The target is a SecC motif-containing protein from Arcanobacterium, possibly a single domain of it: MGYMVTQCPCGDGLYKDCCEPLHDGMRVAQTPEELMRSRYSAYALKRDNYVFATWHPRTRPTDVSCTGIEWARLRIIDTKADQVEFEASYLDDGVPGIMRERSVFVQRAGRWFYLDALSIE

The starting nanobody, numbered sequentially along its chain: QVQLVESGGGSAQPGGSLRLSCAVSGSSLSIYAMGWFRQAPGKQRELVARIAKAMLLRNYADSVKGRFTISRDNGWNTVYLQSNSLKPEDSAVYYCNVNLYSYETDETYAYWGQGTQVTVSS

Here is the predicted structure of the unmutated complex.
């Protein structure tokens, strides 16, 4: 038995070349889009600590548990300065759904953080 | 304007199940964090379950983890609480809540339903 090569959930190639270095703390996201993609992959891979650590303390929940949803596909719709809009498909206990979110990010001490969602349906 | 109507409450035996529904009208669920709260007589209202705006992240009170599931249906603009393995201590009035802010304690733009009673026999 060998290892399967794992594609990055965000759709940007192999996990080891895309989001894994960010999840492992080897580097930090350089743009809001990169952070958004890495957070999406963390939700998909149940990397609770990464989602929590990249969430701005003012707005983050007291804990994070990435359960219940199987994320399937990510599509970036728009990027501006500190905002990213995306669409994501998922299965929620086997029931398919699509969500769309416009996210706002803030940079502090050279690191990007997720701040909040400005929802547009 | 924005209205929340809970349904699905009632009586249950210990170990039973109830599915609570919260129909939202006057606005789309897509702009709100969503939650279920409950209040038993003589107690403060407490959070039971929440769906954050960020990636529909779910949170549960420790007392209901593994037994209750919050979900939403975008097509029917409805929030659900599937409450399984019910215990007498789950008896309370259950309230649906939506909030424009991610921060759960800011009620400036929070909307609440009228509540639905859940009674689990002892």
């Amino acid at each position: 038995m060998g290892y399967m090569v794992t594609q990055c959930p965000c759709g940007d190639g192999l996990y080891k070349d895309c989001c894994e270095p960010l999840h492992d703390g080897m580097r930090v996201a350089q743009t809001p889009e990169e952070l958004m993609r890495s957070r999406y992959s963390a939700y998909a891979l149940k990397r609770d600590n990464y989602v929590f650590a990249t969430w701005h303390p003012r707005t983050r929940p007291t804990d994070v548990s990435c359960t219940g949803i199987e994320w399937a596909r990510l599509r970036i719709i728009d990027t501006k300065a500190d905002q990213v809009e995306f669409e994501a498909s998922y299965l929620d206990d086997g029931v398919p759904g699509i969500m769309r979110e416009r996210s706002v990010f803030v940079q502090r001490a050279g690191r990007w953080f997720y701040l909040d969602a400005l929802s547009i349906e | 304007q924005v209205q929340l109507v809970e349904s699905g409450g009632g009586s249950a035996q210990p170990g039973g199940s109830l599915r609570l529904s919260c129909a939202v009208s006057g606005s789309s669920l897509s702009i709100y964090a969503m939650g279920w709260f409950r209040q038993a007589p003589g107690k403060q209202r407490e959070l039971v379950a929440r769906i954050a705006k960020a990636m529909l992240l779910r949170n549960y009170a420790d007392s209901v983890k593994g037994r209750f599931t919050i979900s939403r249906d975008n097509g029917w603009n409805t929030v659900y609480l599937q409450s399984n393995s019910l215990k007498p201590e789950d008896s309370a009035v259950y309230y649906c809540n939506v909030n424009l802010y991610s921060y759960e304690t800011d009620e400036t733009y929070a909307y609440w339903g009228q509540g639905t009673q859940v009674t689990v026999s002892s």

All structures and changes in binding described here were predicted by computation, not measured.

## Step 1: A54->I + M55->S + S102->R

In the binder's CDR2, A54 rested against target W55 and Y114, while M55 lay among target Y40, Y43, W71 and F86, its backbone hydrogen-bonded to E101. In CDR3, S102 hydrogen-bonded to target D116. The variant scored far below the starting template and could not be placed reliably. Serine probably left the aromatic pocket unfilled, though any of the substitutions could have contributed.

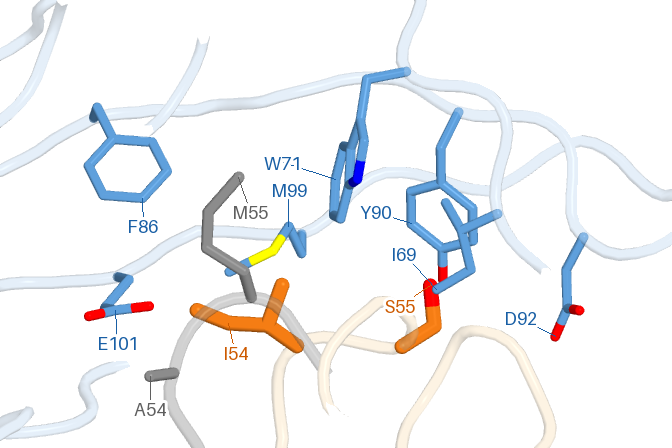
M55->S and A54->I overlaid on the earlier pose near target W71, F86 and Y90, with old side chains gray, new ones orange and target residues blue. Dashes in these pictures mark polar contacts in a single prediction; the discussion ignores those that don't recur across predictions.

## Step 2: L56->R

The CDR2 residue L56 sat against target Y90 and M99. Arginine was predicted to be harmful. No dependable pose emerged, perhaps because a charged group suited this greasy surface poorly.

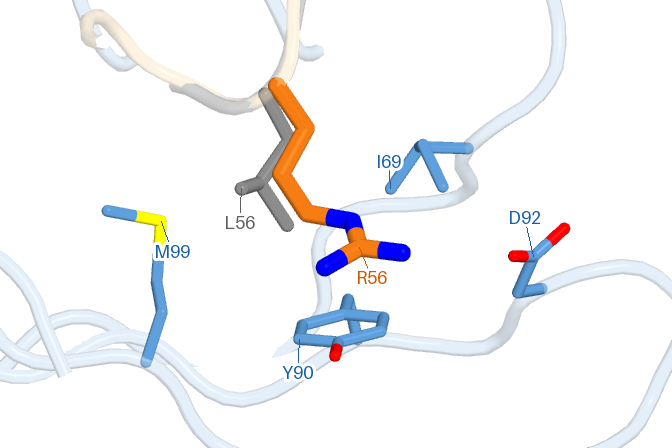
L56->R beside target I69, Y90, D92 and M99.

## Step 3: L56->A

The same leucine, touching target Y90 and M99, was shortened to alanine. The modelled interface deteriorated sharply, leaving the pose uncertain. Being nonpolar was apparently insufficient without leucine's reach.

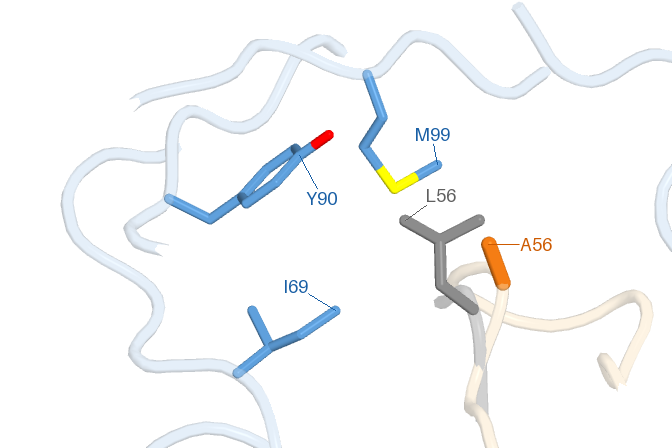
L56->A with target I69, Y90 and M99.

## Step 4: S28->T + L57->T + Y103->F

S28 in CDR1 had no stable contact, L57 in CDR2 leaned on target Y43, W55 and V64, and Y103 in CDR3 grazed target R58. The combination was superior by the score and became the template.

T57 kept leucine's neighbors and added a hydrogen bond to target Y43, F103 met target D116, and T28 remained unengaged. The binder shifted: its R58 formed a backbone hydrogen bond with target S65 and its N59 and K65 reached target D63, while its K53 left target D116 and A117. Threonine's pairing of a methyl and a hydroxyl plausibly suited position 57, but its effect was not isolated.

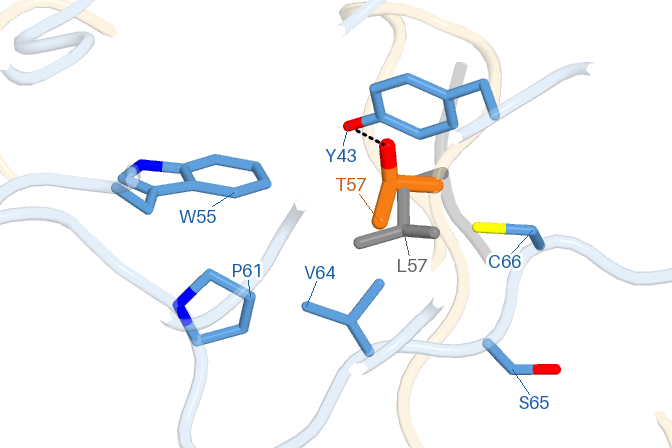
L57->T among target Y43, W55 and V64.

## Step 5: S102->G

Binder S102 still hydrogen-bonded to target D116. With glycine, the design scored well below the template. The bond vanished, the pose moved, and binder R72 lost a salt bridge to target D92. The missing hydroxyl may have been responsible, along with a floppier CDR3.

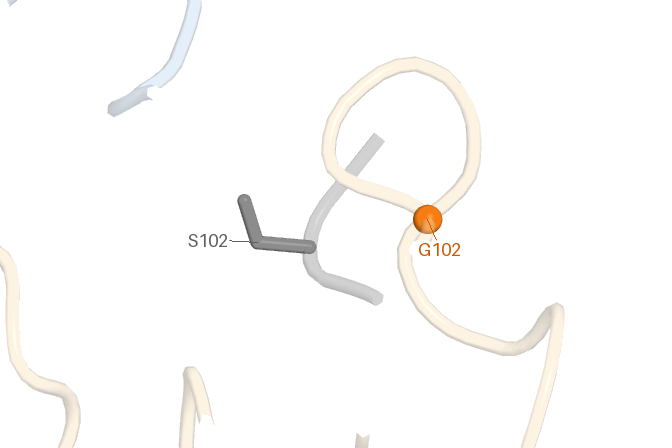
S102->G, with the old binder overlaid on the new pose.

## Step 6: L56->R

In this template, L56 lay against target I69 and Y90. Arginine was predicted to be very harmful. The pose was unresolved, consistent with a continuing preference for a nonpolar side chain here.

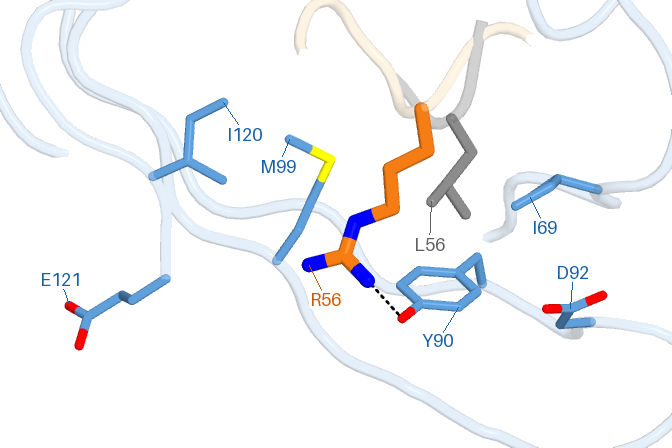
L56->R near target I69, Y90 and M99.

## Step 7: S102->L

Leucine replaced the serine bonded to target D116. The result was inferior by the score. L102 found no lasting partner, and new contacts between binder Y101 and target A117 apparently did not repay the lost hydrogen bond.

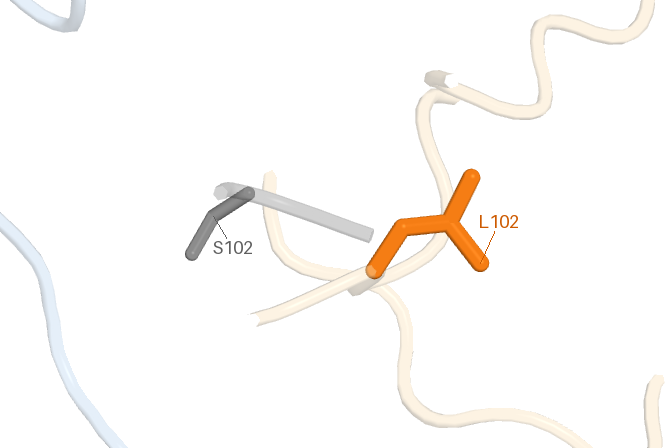
S102->L, shown with the old binder placed on the new pose.

## Step 8: R58->I + S102->A + F103->L

Binder R58 in CDR2 formed a salt bridge with target D92 and hydrogen bonds to the backbone of target S65 and T67. S102 and F103 both contacted target D116. The modelled interface deteriorated badly. No reliable pose remained; losing polar partners for two aspartates was a likely cost, though the individual effects could not be separated.

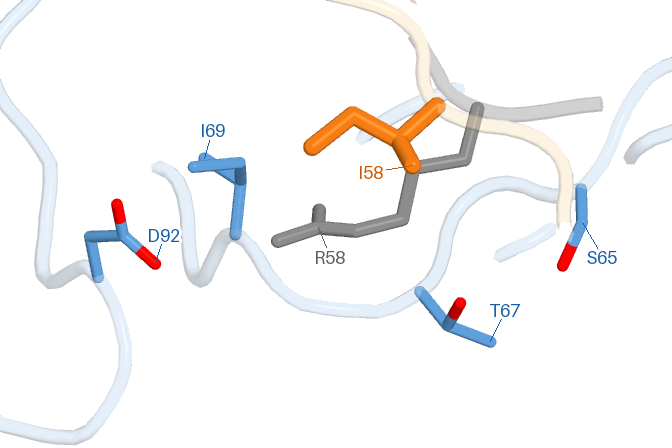
R58->I beside target S65, T67 and D92.

## Step 9: L56->P

Proline took the place of the leucine touching target I69 and Y90. This variant fell far below the template in score and had no trustworthy placement. Like alanine, proline probably lacked reach, and its ring may also have distorted CDR2.

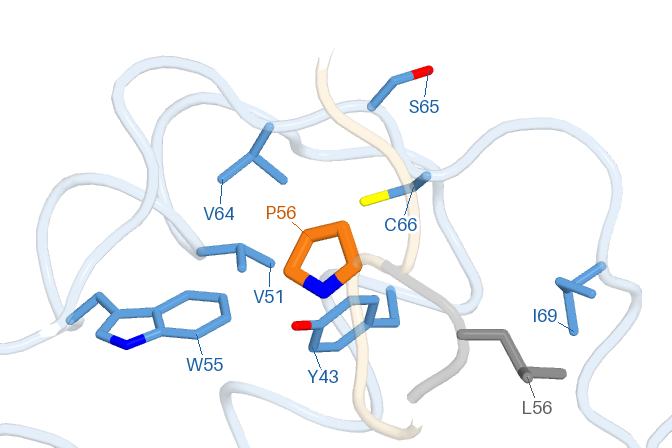
L56->P overlaid on the earlier pose near target Y43, W55, V64 and I69.

## Step 10: M55->V

Binder M55 occupied the pocket lined by target Y40, Y43, W71 and F86. Valine was predicted to be strongly harmful, and the pose became uncertain. A short, branched side chain probably could not extend between the rings as flexible methionine did.

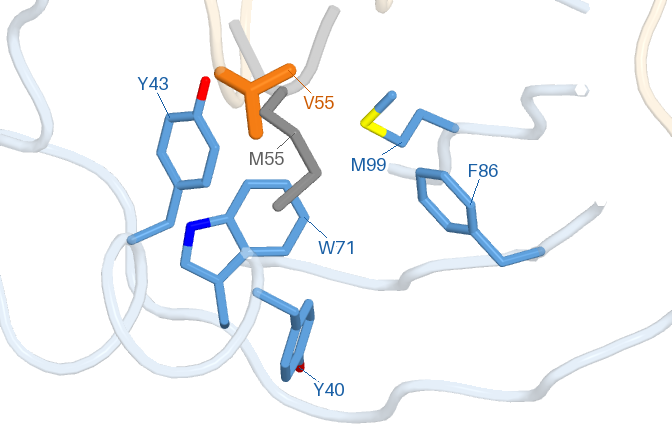
M55->V amid target Y40, Y43, W71 and F86.

## Step 11: Y32->F + R58->Y + S102->R

Y32 in CDR1 touched target I120, binder R58 held target S65, T67 and D92, and S102 bonded to target D116. The trio was markedly inferior by the score.

In a shifted pose, F32 met target T59, Y58 met target I69, and R102 had no stable contact despite its positive charge. Binder L56 also lost target I69 and Y90. The new contacts seemingly could not replace the lost polar bonds and leucine packing.

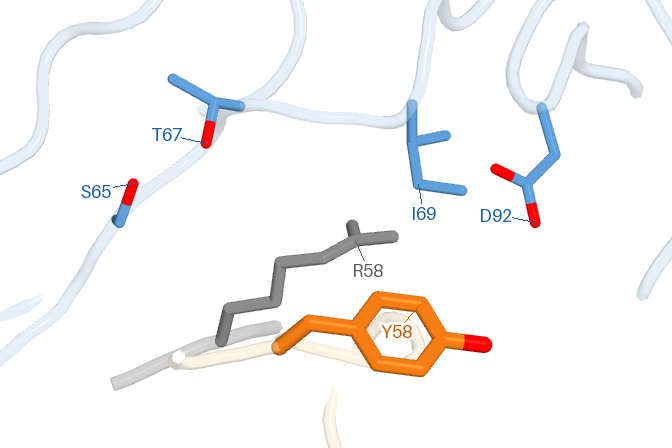
R58->Y near target S65, T67, I69 and D92.

## Step 12: F103->Y

Binder F103 rested on target D116, and this substitution restored its original hydroxyl. The modelled interface improved, making this the template.

Y103 contacted target T59, Y114 and D116, with a backbone hydrogen bond to D116. Binder A54 regained target Y114, and binder N59 bonded to target T62. Tyrosine may have seated better on this partly polar surface, which suggested that step 4's gain had come from its other substitutions.

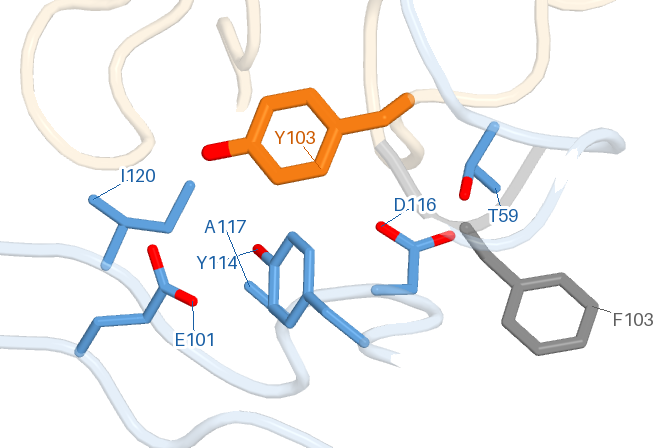
F103->Y near target T59, Y114 and D116, with the old binder overlaid on the new pose.

## Step 13: L56->R

Binder L56 still touched target I69 and Y90. The arginine variant scored far below the new template.

This time a pose was available: R56 lay along target I69, Y90 and M99 and hydrogen-bonded to Y90 and the E121 backbone. However, binder Y32, A54 and T57 lost target I120, Y114 and V64, respectively. Accommodating the long, charged side chain probably cost more than its bonds returned.

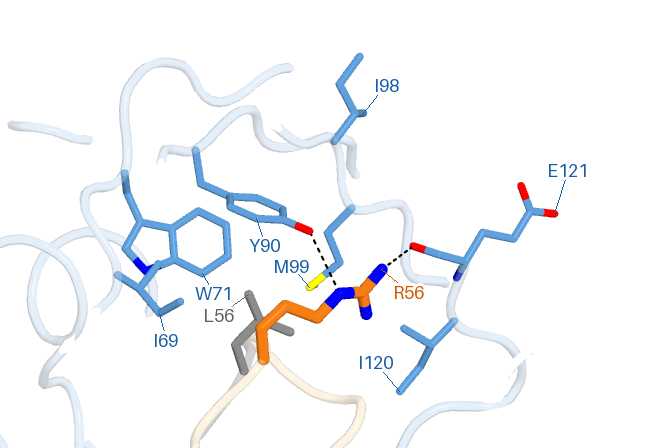
L56->R with target I69, Y90, M99 and E121.

## Step 14: N59->K

N59 in CDR2 touched target P61 and D63 and hydrogen-bonded to T62. Lysine was predicted to do considerable harm. It gained a salt bridge with target D63 but gave up the other contacts, and binder T57 lost its hold on target Y43 and W55. Compact asparagine seemed to fit this target loop better.

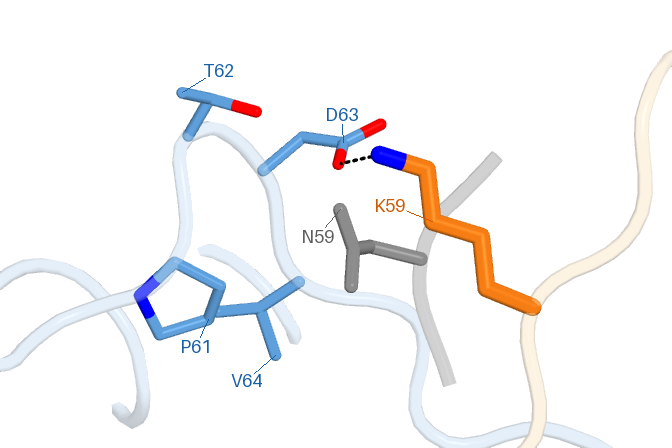
N59->K beside target P61, T62 and D63.

## Step 15: S102->L

Leucine was tried in the current template, where S102 retained its bond to target D116. The modelled interface deteriorated greatly. L102 was unengaged and the binder moved, pulling its Y32 off target A117 and I120, although its D106 gained a salt bridge to target R58. Serine's hydroxyl may have helped hold the pose.

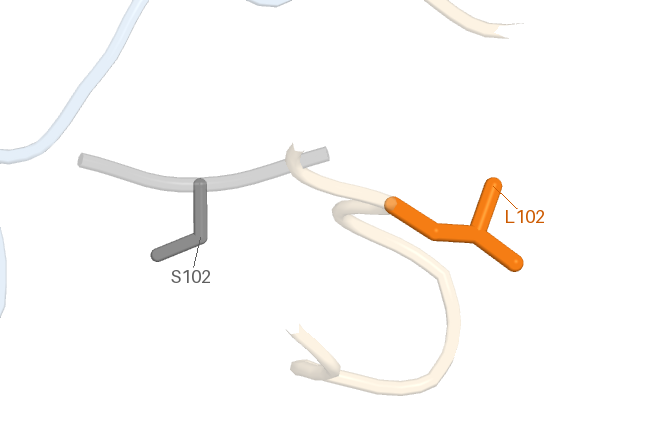
S102->L, with the earlier binder superimposed on the new pose.

## Step 16: T57->L + N99->S + Y103->R

Binder T57 contacted target Y43, W55 and V64, hydrogen-bonding to Y43. In CDR3, N99 had no stable partner and Y103 lay against target T59, Y114 and D116. Together the substitutions scored below the template.

L57 kept only target W55, S99 stayed unengaged, and R103 traded tyrosine's contacts for a salt bridge to target E121. The losses at 57 and 103 probably outweighed that bridge.

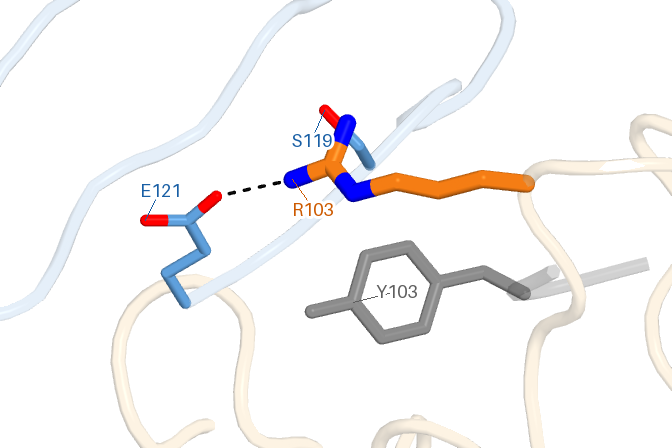
Y103->R near target S119 and E121, with the old binder overlaid on the new pose.

## Step 17: A33->L

A33 in CDR1 made no consistent contact with the target. Leucine was predicted to be helpful and was kept.

L33 reached target P61, and the pose shifted. Binder Y32 moved from target A117 and I120 to T59, binder S30 bonded to target D116, and binder A52 met target W55. The longer nonpolar side chain likely supplied packing that alanine could not.

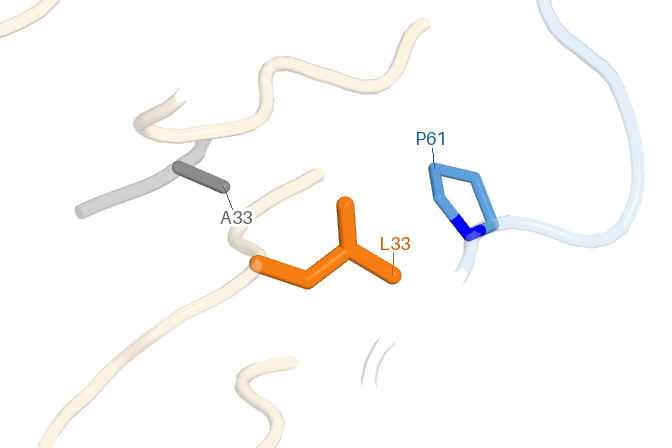
A33->L against target P61.

## What the predictions favor

The best design carried S28->T + A33->L + L57->T, scored far above the start and had a confidently modelled interface: QVQLVESGGGSAQPGGSLRLSCAVSGSTLSIYLMGWFRQAPGKQRELVARIAKAMLTRNYADSVKGRFTISRDNGWNTVYLQSNSLKPEDSAVYYCNVNLYSYETDETYAYWGQGTQVTVSS

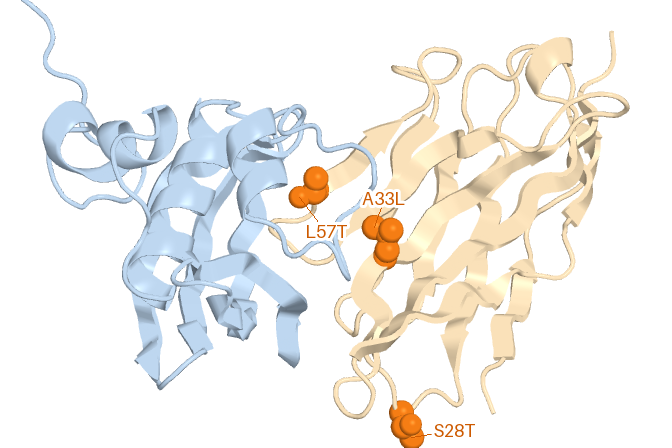
The final complex, with the target pale blue, the binder pale orange and side chains that differ from the start as orange spheres.

The predictions favored a nonpolar core in CDR2: long, flexible M55 in the pocket of target Y40, Y43, W71 and F86, and L56 against target I69 and Y90. Beside it, T57 offered packing and a hydrogen bond to target Y43, and L33 covered target P61.

Polar contacts surrounded that core. Binder R58 paired with target D92, compact N59 sat at target D63, and binder S30, K53 and Y103 converged on target D116. Tyrosine was preferred to phenylalanine at 103. Serine outscored its replacements at 102, although it had no stable contact in the final pose.

The predictions argued against shortening the side chains at 55 or 56, placing arginine or proline at 56, and giving up established contacts for a lone salt bridge, as with lysine at 59.